Changes to a minibinder against Natterin-2

The target was Natterin-2 from Thalassophryne nattereri.

Target sequence: STNDETNLHWVKCGGSVPDGAVSIRNTYVSPARTEYVCKCFCQAGYYSTKDSKCHYPYGTKEMATSTNCYILVNRDNFELLEWKDGYAGSVPDNAVSTCKTNKIYVGKGAYGLGKIEPANHCLYYVWDGAETWTKTYQALTMNKDVIEQAMKDVKYQTEGVTVIKGKPEVMRRSTVNNQHCKEVTKTVTLTKDISTDERWDVTNSVTFGVTTTVTAGIPDVSSASLEISMQATMDFAHGASKTETQSYMVTVSVPVPPKQSCTVSMVAQVNKADIPFTATLIRTYRGGKKTQTTTKGVYRTIQVAETHADVEQCTIIGDAKDCPNASSTITTLRPKLKSKKPAKPAGK

Starting binder: MIRLRGRSKNIDFELLGNEVRVVIDPDGNPRVFRNGVEVDPDSYGPDGIRFQVEVEIEERPDFFVITVTLFAYDRDDRFLDNSLRQRRVRR

Folding the sequences together gives this model.
Amino acid sequence: STNDETNLHWVKCGGSVPDGAVSIRNTYVSPARTEYVCKCFCQAGYYSTKDSKCHYPYGTKEMATSTNCYILVNRDNFELLEWKDGYAGSVPDNAVSTCKTNKIYVGKGAYGLGKIEPANHCLYYVWDGAETWTKTYQALTMNKDVIEQAMKDVKYQTEGVTVIKGKPEVMRRSTVNNQHCKEVTKTVTLTKDISTDERWDVTNSVTFGVTTTVTAGIPDVSSASLEISMQATMDFAHGASKTETQSYMVTVSVPVPPKQSCTVSMVAQVNKADIPFTATLIRTYRGGKKTQTTTKGVYRTIQVAETHADVEQCTIIGDAKDCPNASSTITTLRPKLKSKKPAKPAGK
Amino acid sequence: MIRLRGRSKNIDFELLGNEVRVVIDPDGNPRVFRNGVEVDPDSYGPDGIRFQVEVEIEERPDFFVITVTLFAYDRDDRFLDNSLRQRRVRR
Repeated sequence: STNDETNLHWVKCGGSVPDGAVSIRNTYVSPARTEYVCKCFCQAGYYSTKDSKCHYPYGTKEMATSTNCYILVNRDNFELLEWKDGYAGSVPDNAVSTCKTNKIYVGKGAYGLGKIEPANHCLYYVWDGAETWTKTYQALTMNKDVIEQAMKDVKYQTEGVTVIKGKPEVMRRSTVNNQHCKEVTKTVTLTKDISTDERWDVTNSVTFGVTTTVTAGIPDVSSASLEISMQATMDFAHGASKTETQSYMVTVSVPVPPKQSCTVSMVAQVNKADIPFTATLIRTYRGGKKTQTTTKGVYRTIQVAETHADVEQCTIIGDAKDCPNASSTITTLRPKLKSKKPAKPAGK
Repeated sequence: MIRLRGRSKNIDFELLGNEVRVVIDPDGNPRVFRNGVEVDPDSYGPDGIRFQVEVEIEERPDFFVITVTLFAYDRDDRFLDNSLRQRRVRR
């Protein structure tokens, strides 16, 4: 249904009219009255505060009941609702239906609220105990022409959040070679692009893939402390989401032993977390109208925890006996890869 | 001149059988702990190993890049091994 993830909901009738209930003012009756949009089963009509019942047209009659009664509520008046012309069963885009199968729509005519049945080519409404019809009516629609969004007042619920720490991964390896018969210090620069991600996934309001600003602090997922940074305003071209690839660079100096090749590894660890939040969500519609709501969602992020560089095992290259004093030089070098000894304890 | 946001940052190494922690305060000043005990950078441990720490903090528009390099030397000051850790910290 068009209502499952929006701020527009069918709320069970409970004796009083909820805040945000969708209504019209019917001035055709005397005295004029406020009519609230309601449904029973899939039948739309008007809710009367006089009898706490939904009045709807069905089977040539005016029905009135509290059984299976729901009032249409626009939470925080966040959806921009509009009445658009229809004729002979037609419904405009984004028309509000009573049931997920979308065969009956909320409408009004000159005499009040009713139901649009496209299959019967009309609006039905109640009048003087009877189901009455007209081919000229208006349908209730949701305007979806949102051009900008903003989120502010972001508050994270960090209690109980688990930071998923990634395993350290080798991002890049490089080798440095020393063909000389004495130690040579080589400088190695390793560069690798690492992808990071962040998004604010709103769960109880609809968002659009439009220009969006977010004013929020960022939880520190990199250190797993979840400390919230000072808030900043961030701009996004297509909703509150960004994947970035950034270049990371480490530079290390390696004293390479004579006639050896050493491998330097660049290693990175990334962390991720899903953190519940609440926020104020603001829409700007074409024409400049704005609406806002208090909403909730999950902030999802991938952050780089740490990069590091290590010198791995060195191996002998070339013919070591070509060096002057090769026996004294070679006997002080690291062993070959197949039987790596533990590091010698110093000073024992 | 450097002001890191938040608490001091702990940068941890395991090297040559030693746990070395470098604690960088918000002003960028390091303190070095070997196996839980703060150490003099000129001292040798019982194993004859001396650790030297270099800290570089690069300022970027949105964050600092902290690079810590740990060097290990024997009693003759011969290089034994090194390790490097790098982090980005929001400003």

All structures and all shifts in binding described here were computed, not measured.

Mutant 1. R7S left predicted binding about level with the starting design. In a binder loop, R7 had only grazed target E227, while serine hydrogen-bonded to it through both backbone and side chain as the binder repositioned. Such bonds may gain little when they merely replace bonds to water. The starting design remained the running best.

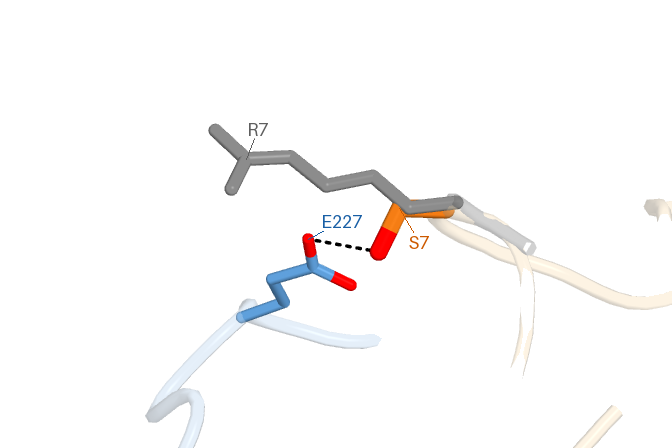
Binder change R7S near target E227, with the old side chain gray, the new one orange and target residues blue, as in all the close-ups. These views use one predicted model apiece and draw its polar contacts as dashes; the text follows the consensus of the predictions, so the two can differ.

Mutant 2. L84V made no appreciable difference in silico. On the binder's last strand, L84 had rested against target V250, H308 and A309, sharing a backbone hydrogen bond with A309. Valine kept that bond and traded H308 for V252, while binder Q86 reached target V250 in an adjusted pose. A smaller aliphatic side chain apparently suited this largely hydrophobic patch equally well, but the change was not kept.

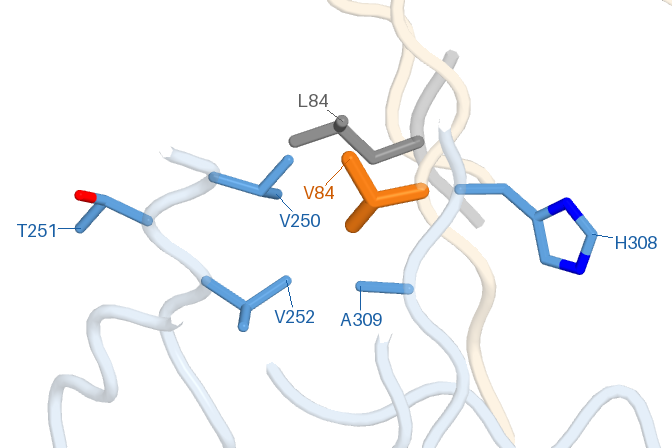
Binder change L84V among target V250, V252, H308 and A309.

Mutant 3. I11K with F79Y underperformed the running best by a wide margin in silico. Binder I11, on the first strand, had lightly brushed target E306, and loop residue F79 had lain against target P255. The mutant could not be placed reliably, so there were no new contacts to read. A charge at 11 might have disturbed the fold, or a hydroxyl at 79 a nonpolar contact. Both changes were dropped.

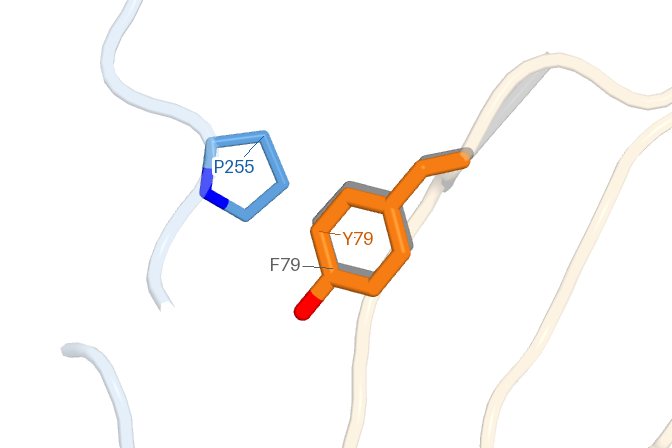
Binder change F79Y beside target P255, overlaid on the earlier pose.

Mutant 4. R75M with L84Y sharply decreased predicted affinity and was set aside. Binder loop residue R75 had made no consistent contact with the target, whereas L84 had sat against target V250, H308 and A309. No dependable complex emerged. Position 84 was the likelier cause, although this pair alone could not establish that.

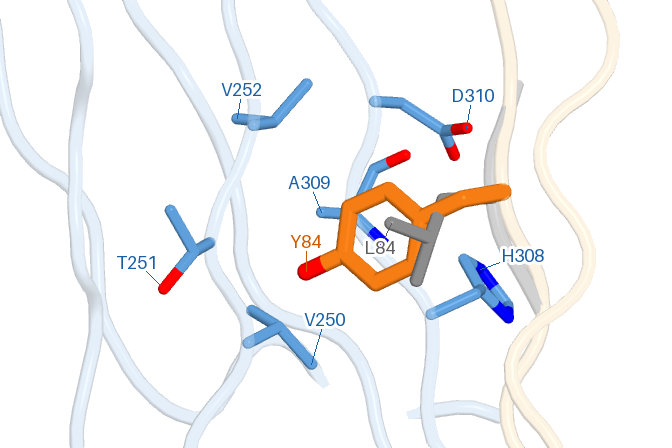
Binder change L84Y, overlaid on the earlier pose, near target V250, V252, H308 and A309.

Mutant 5. L84Y alone also fell far below the running best in silico. Again the binding mode was unresolved, so tyrosine was enough to explain the previous result. Its large, rigid ring and polar tip probably could not fit where leucine and valine had, beside target V250 and the backbone pairing with A309. The starting design stayed in place.

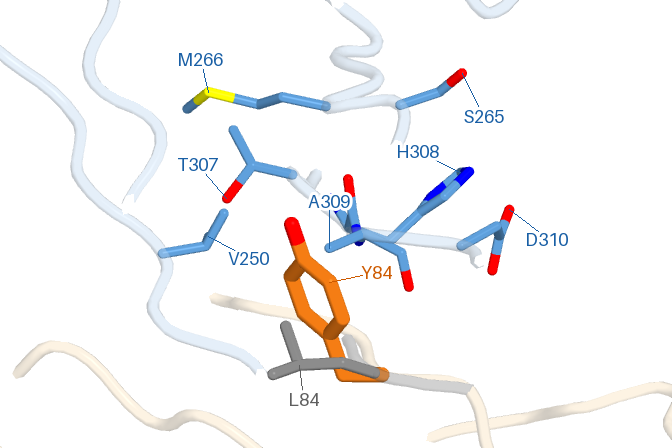
Binder change L84Y among target V250, T307, H308 and A309, overlaid on the earlier pose.

Mutant 6. R7S with L15R greatly increased predicted affinity. Binder S7 only skimmed target E227, as arginine had. On the first strand, L15 had lacked any lasting target contact, but R15 hydrogen-bonded to the backbone of target V311, next to acidic D310. The binder also resettled: its N82 paired backbones with target V311, its F79 reached V254, and its Q86 met V250. Since R7S alone had been neutral, L15R probably drove the gain, its long, positive side chain reaching a partner that leucine could not bond to. Both changes went into the new running best.

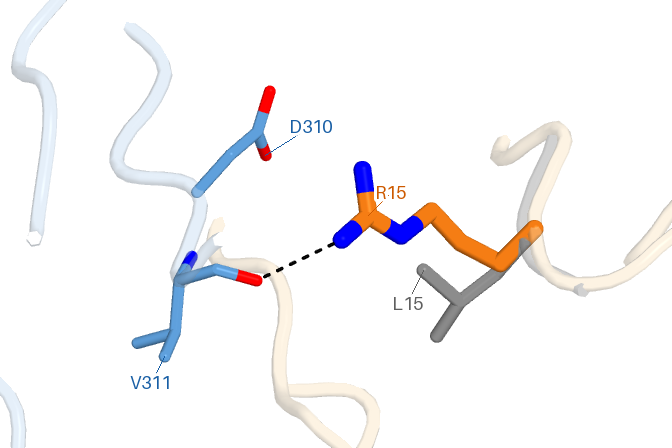
Binder change L15R beside target D310 and V311, with the old binder overlaid on the new pose.

Mutant 7. L84M plainly underperformed the new running best in silico and was not kept. Methionine preserved the backbone bond to target A309, but its side chain touched V250 and T251 where leucine had touched V250 and A309. The binder moved, losing the bonds from its R15 and N82 to target V311 and the contact between its F79 and target V254. The longer, unbranched side chain may have seated the strand differently, with costs further along the interface.

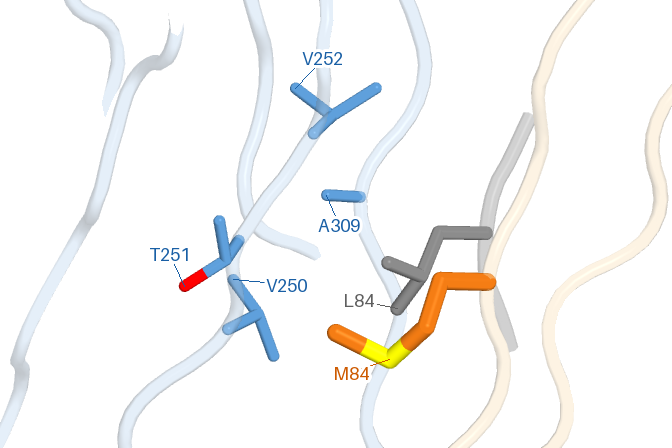
Binder change L84M among target V250, T251, V252 and A309.

Mutant 8. With D81S and L84V together, predicted affinity decreased. On the binder's last strand, D81 had been marginally in reach of target V311, and serine made no regular contact. V84 leaned on target V250 and V252 and kept the backbone bond to A309. In the altered pose, binder E56 met target K340, but three binder contacts disappeared: R15 with target V311, F79 with V254, and Q86's backbone bond with T307. L84V had been neutral earlier, but in a different background, so neither change could be singled out. Neither was retained.

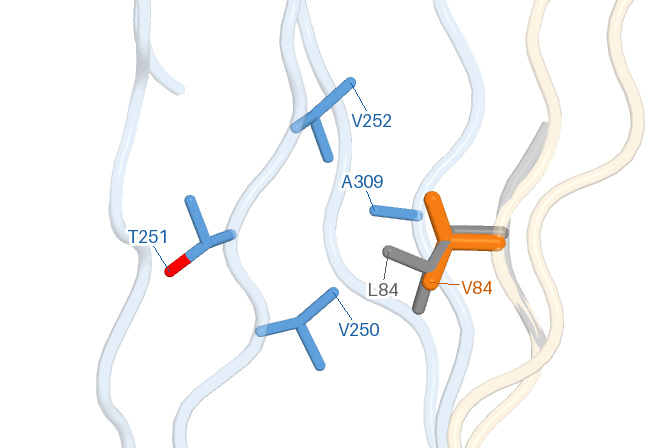
Binder change L84V beside target V250, V252 and A309.

Mutant 9. F79A with R90A brought a steep decrease in predicted affinity. Binder F79 had covered target V254 and P255, while R90, at the far end of the last strand, had touched target S229. With both cut back to alanine, no trustworthy placement was found. Losing the aromatic ring's hydrophobic contact was a plausible cause, but R90A could also have contributed. The running best was unchanged.

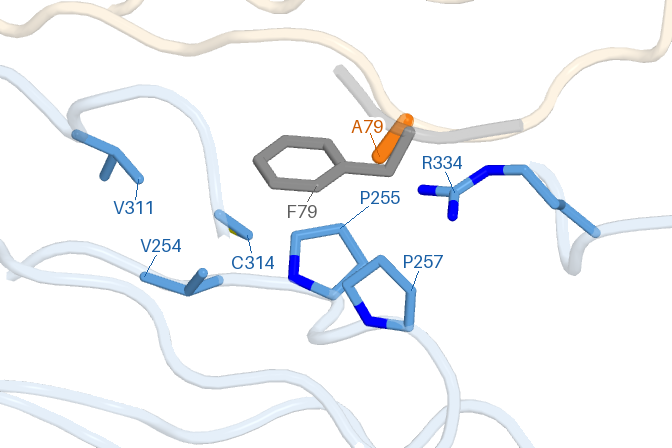
Binder change F79A near target V254, P255 and P257, overlaid on the earlier pose.

Mutant 10. N82V outperformed the running best by a large margin in silico. On the last strand, binder N82 had touched target V311 and hydrogen-bonded to the backbone of S253. Valine gave up the S253 bond, kept the backbone pairing with V311, and nestled among target V252, V254 and V311. As the binder shifted, its F71 reached target P255, though its Q86 lost a backbone bond to T307. Three surrounding valines likely favored a nonpolar partner over an amide, and valine's branched shape also suits a strand. This mutant became the running best.

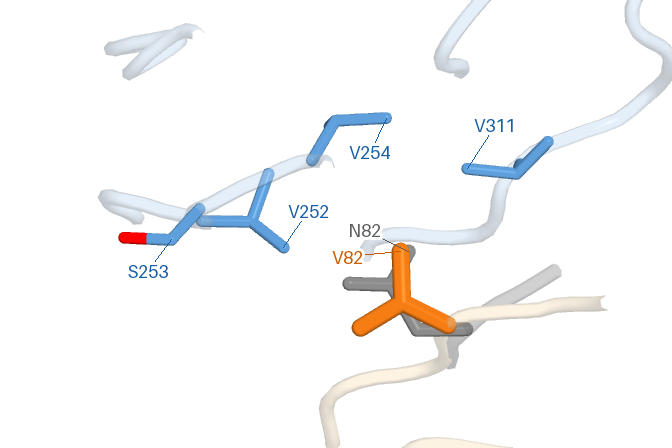
Binder change N82V among target V252, S253, V254 and V311.

Mutant 11. Q52E left predicted affinity essentially unchanged and was not adopted. Neither glutamine nor glutamate at this binder strand position engaged the target consistently. The pose moved, but the added negative charge seemingly found no lasting partner.

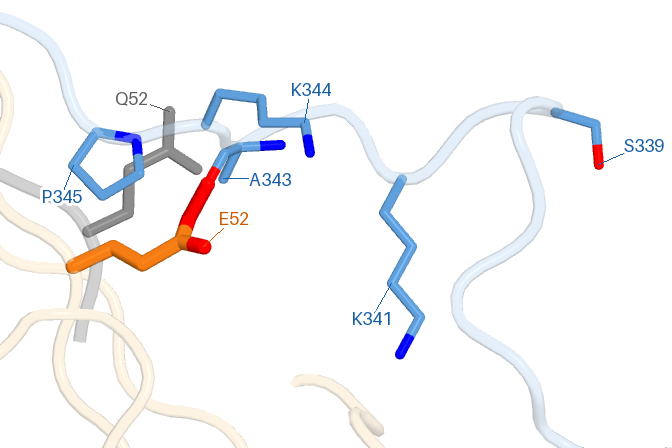
Binder change Q52E with target S339, K341 and K344.

Mutant 12. D76E roughly tied with the running best in silico, so aspartate stayed. This binder loop position had no persistent target contact before or after, despite some movement of the binder. Lengthening an acidic side chain by one carbon apparently mattered little there.

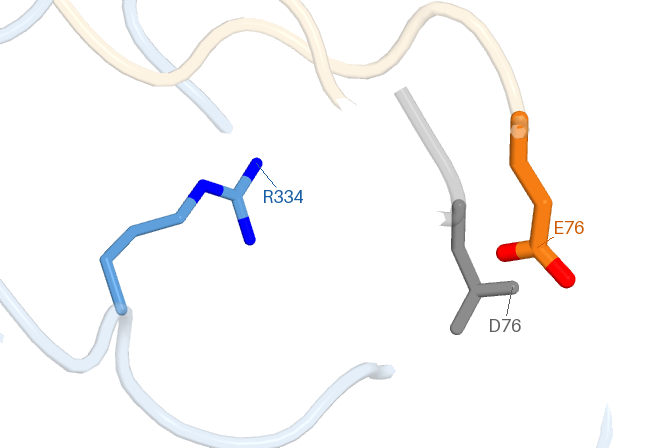
Binder change D76E with target R334.

Mutant 13. For R87N with R90Y, predicted affinity held about steady. On the binder's last strand, R87 had formed a salt bridge with target E306, and asparagine stayed against that residue through a hydrogen bond instead. Binder R90 had lain along target I218 and S229, contacts that tyrosine did not keep in the shifted pose. Neither arginine seemed essential, although opposing effects could have cancelled. The pair was not carried forward.

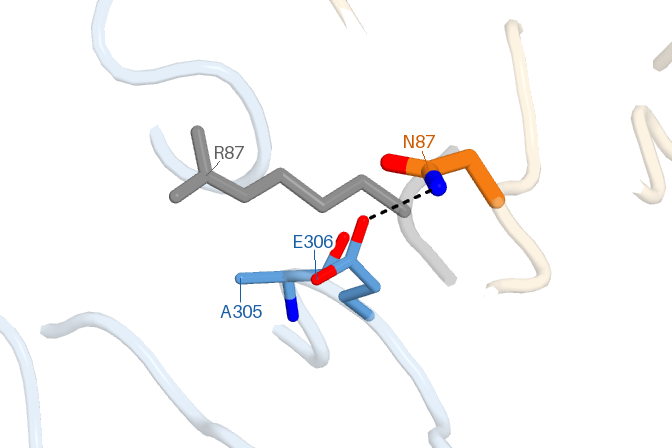
Binder change R87N beside target A305 and E306.

Mutant 14. G6I with L84P heavily underperformed in silico and was discarded. Binder loop residue G6 had made only glancing contact with target E227, while L84 had touched target V250, V252 and A309. The mutant yielded no credible binding mode. Proline lacks a backbone NH and fits strands poorly, so it may have broken the pairing with A309, but replacing a flexible glycine could also have strained the loop.

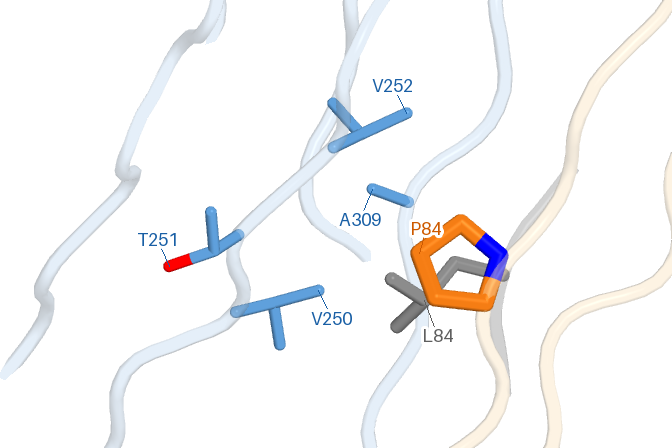
Binder change L84P near target V250, V252 and A309.

The best design overall was mutant 10, carrying R7S, L15R and N82V. It far outperformed the starting design in silico, and its interface was predicted with confidence.

Final binder: MIRLRGSSKNIDFERLGNEVRVVIDPDGNPRVFRNGVEVDPDSYGPDGIRFQVEVEIEERPDFFVITVTLFAYDRDDRFLDVSLRQRRVRR

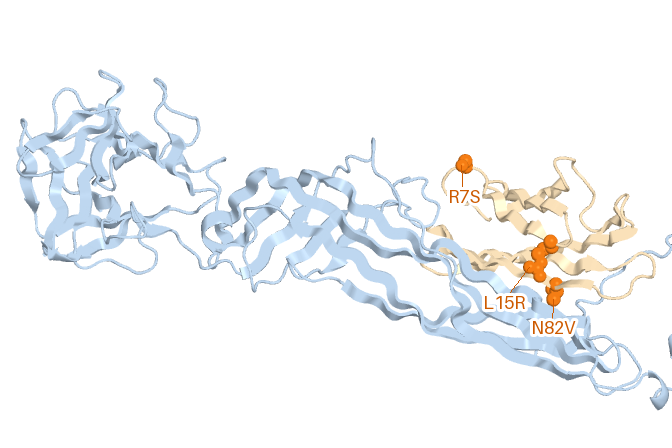
The final complex, with the target pale blue, the binder pale orange and side chains that differ from the start shown as orange spheres.

The predictions favored a binder strand running alongside the target's own, with binder 82, 84 and 86 pairing backbones with target V311, A309 and T307, although the last of these bonds came and went. Branched aliphatic side chains, valine at 82 and leucine at 84, suited the target's hydrophobic strip of V250, V252, V254 and V311. Binder F71 and F79 extended this nonpolar contact to target P255.

The target's acidic residues appeared to favor positive or hydrogen-bonding partners. In the final model, binder R15 and R85 formed salt bridges with target D310, binder S83 hydrogen-bonded to it, and binder R87 paired with target E306. Binder R88 added hydrogen bonds to target Q246 and S247. The changes tried at binder 7, 52 and 76 mattered little.

The predictions argued against tyrosine or methionine at binder 84, and against asparagine where valine fitted at 82. Proline at 84 and replacing F79 also looked risky, though these were only tried alongside other changes.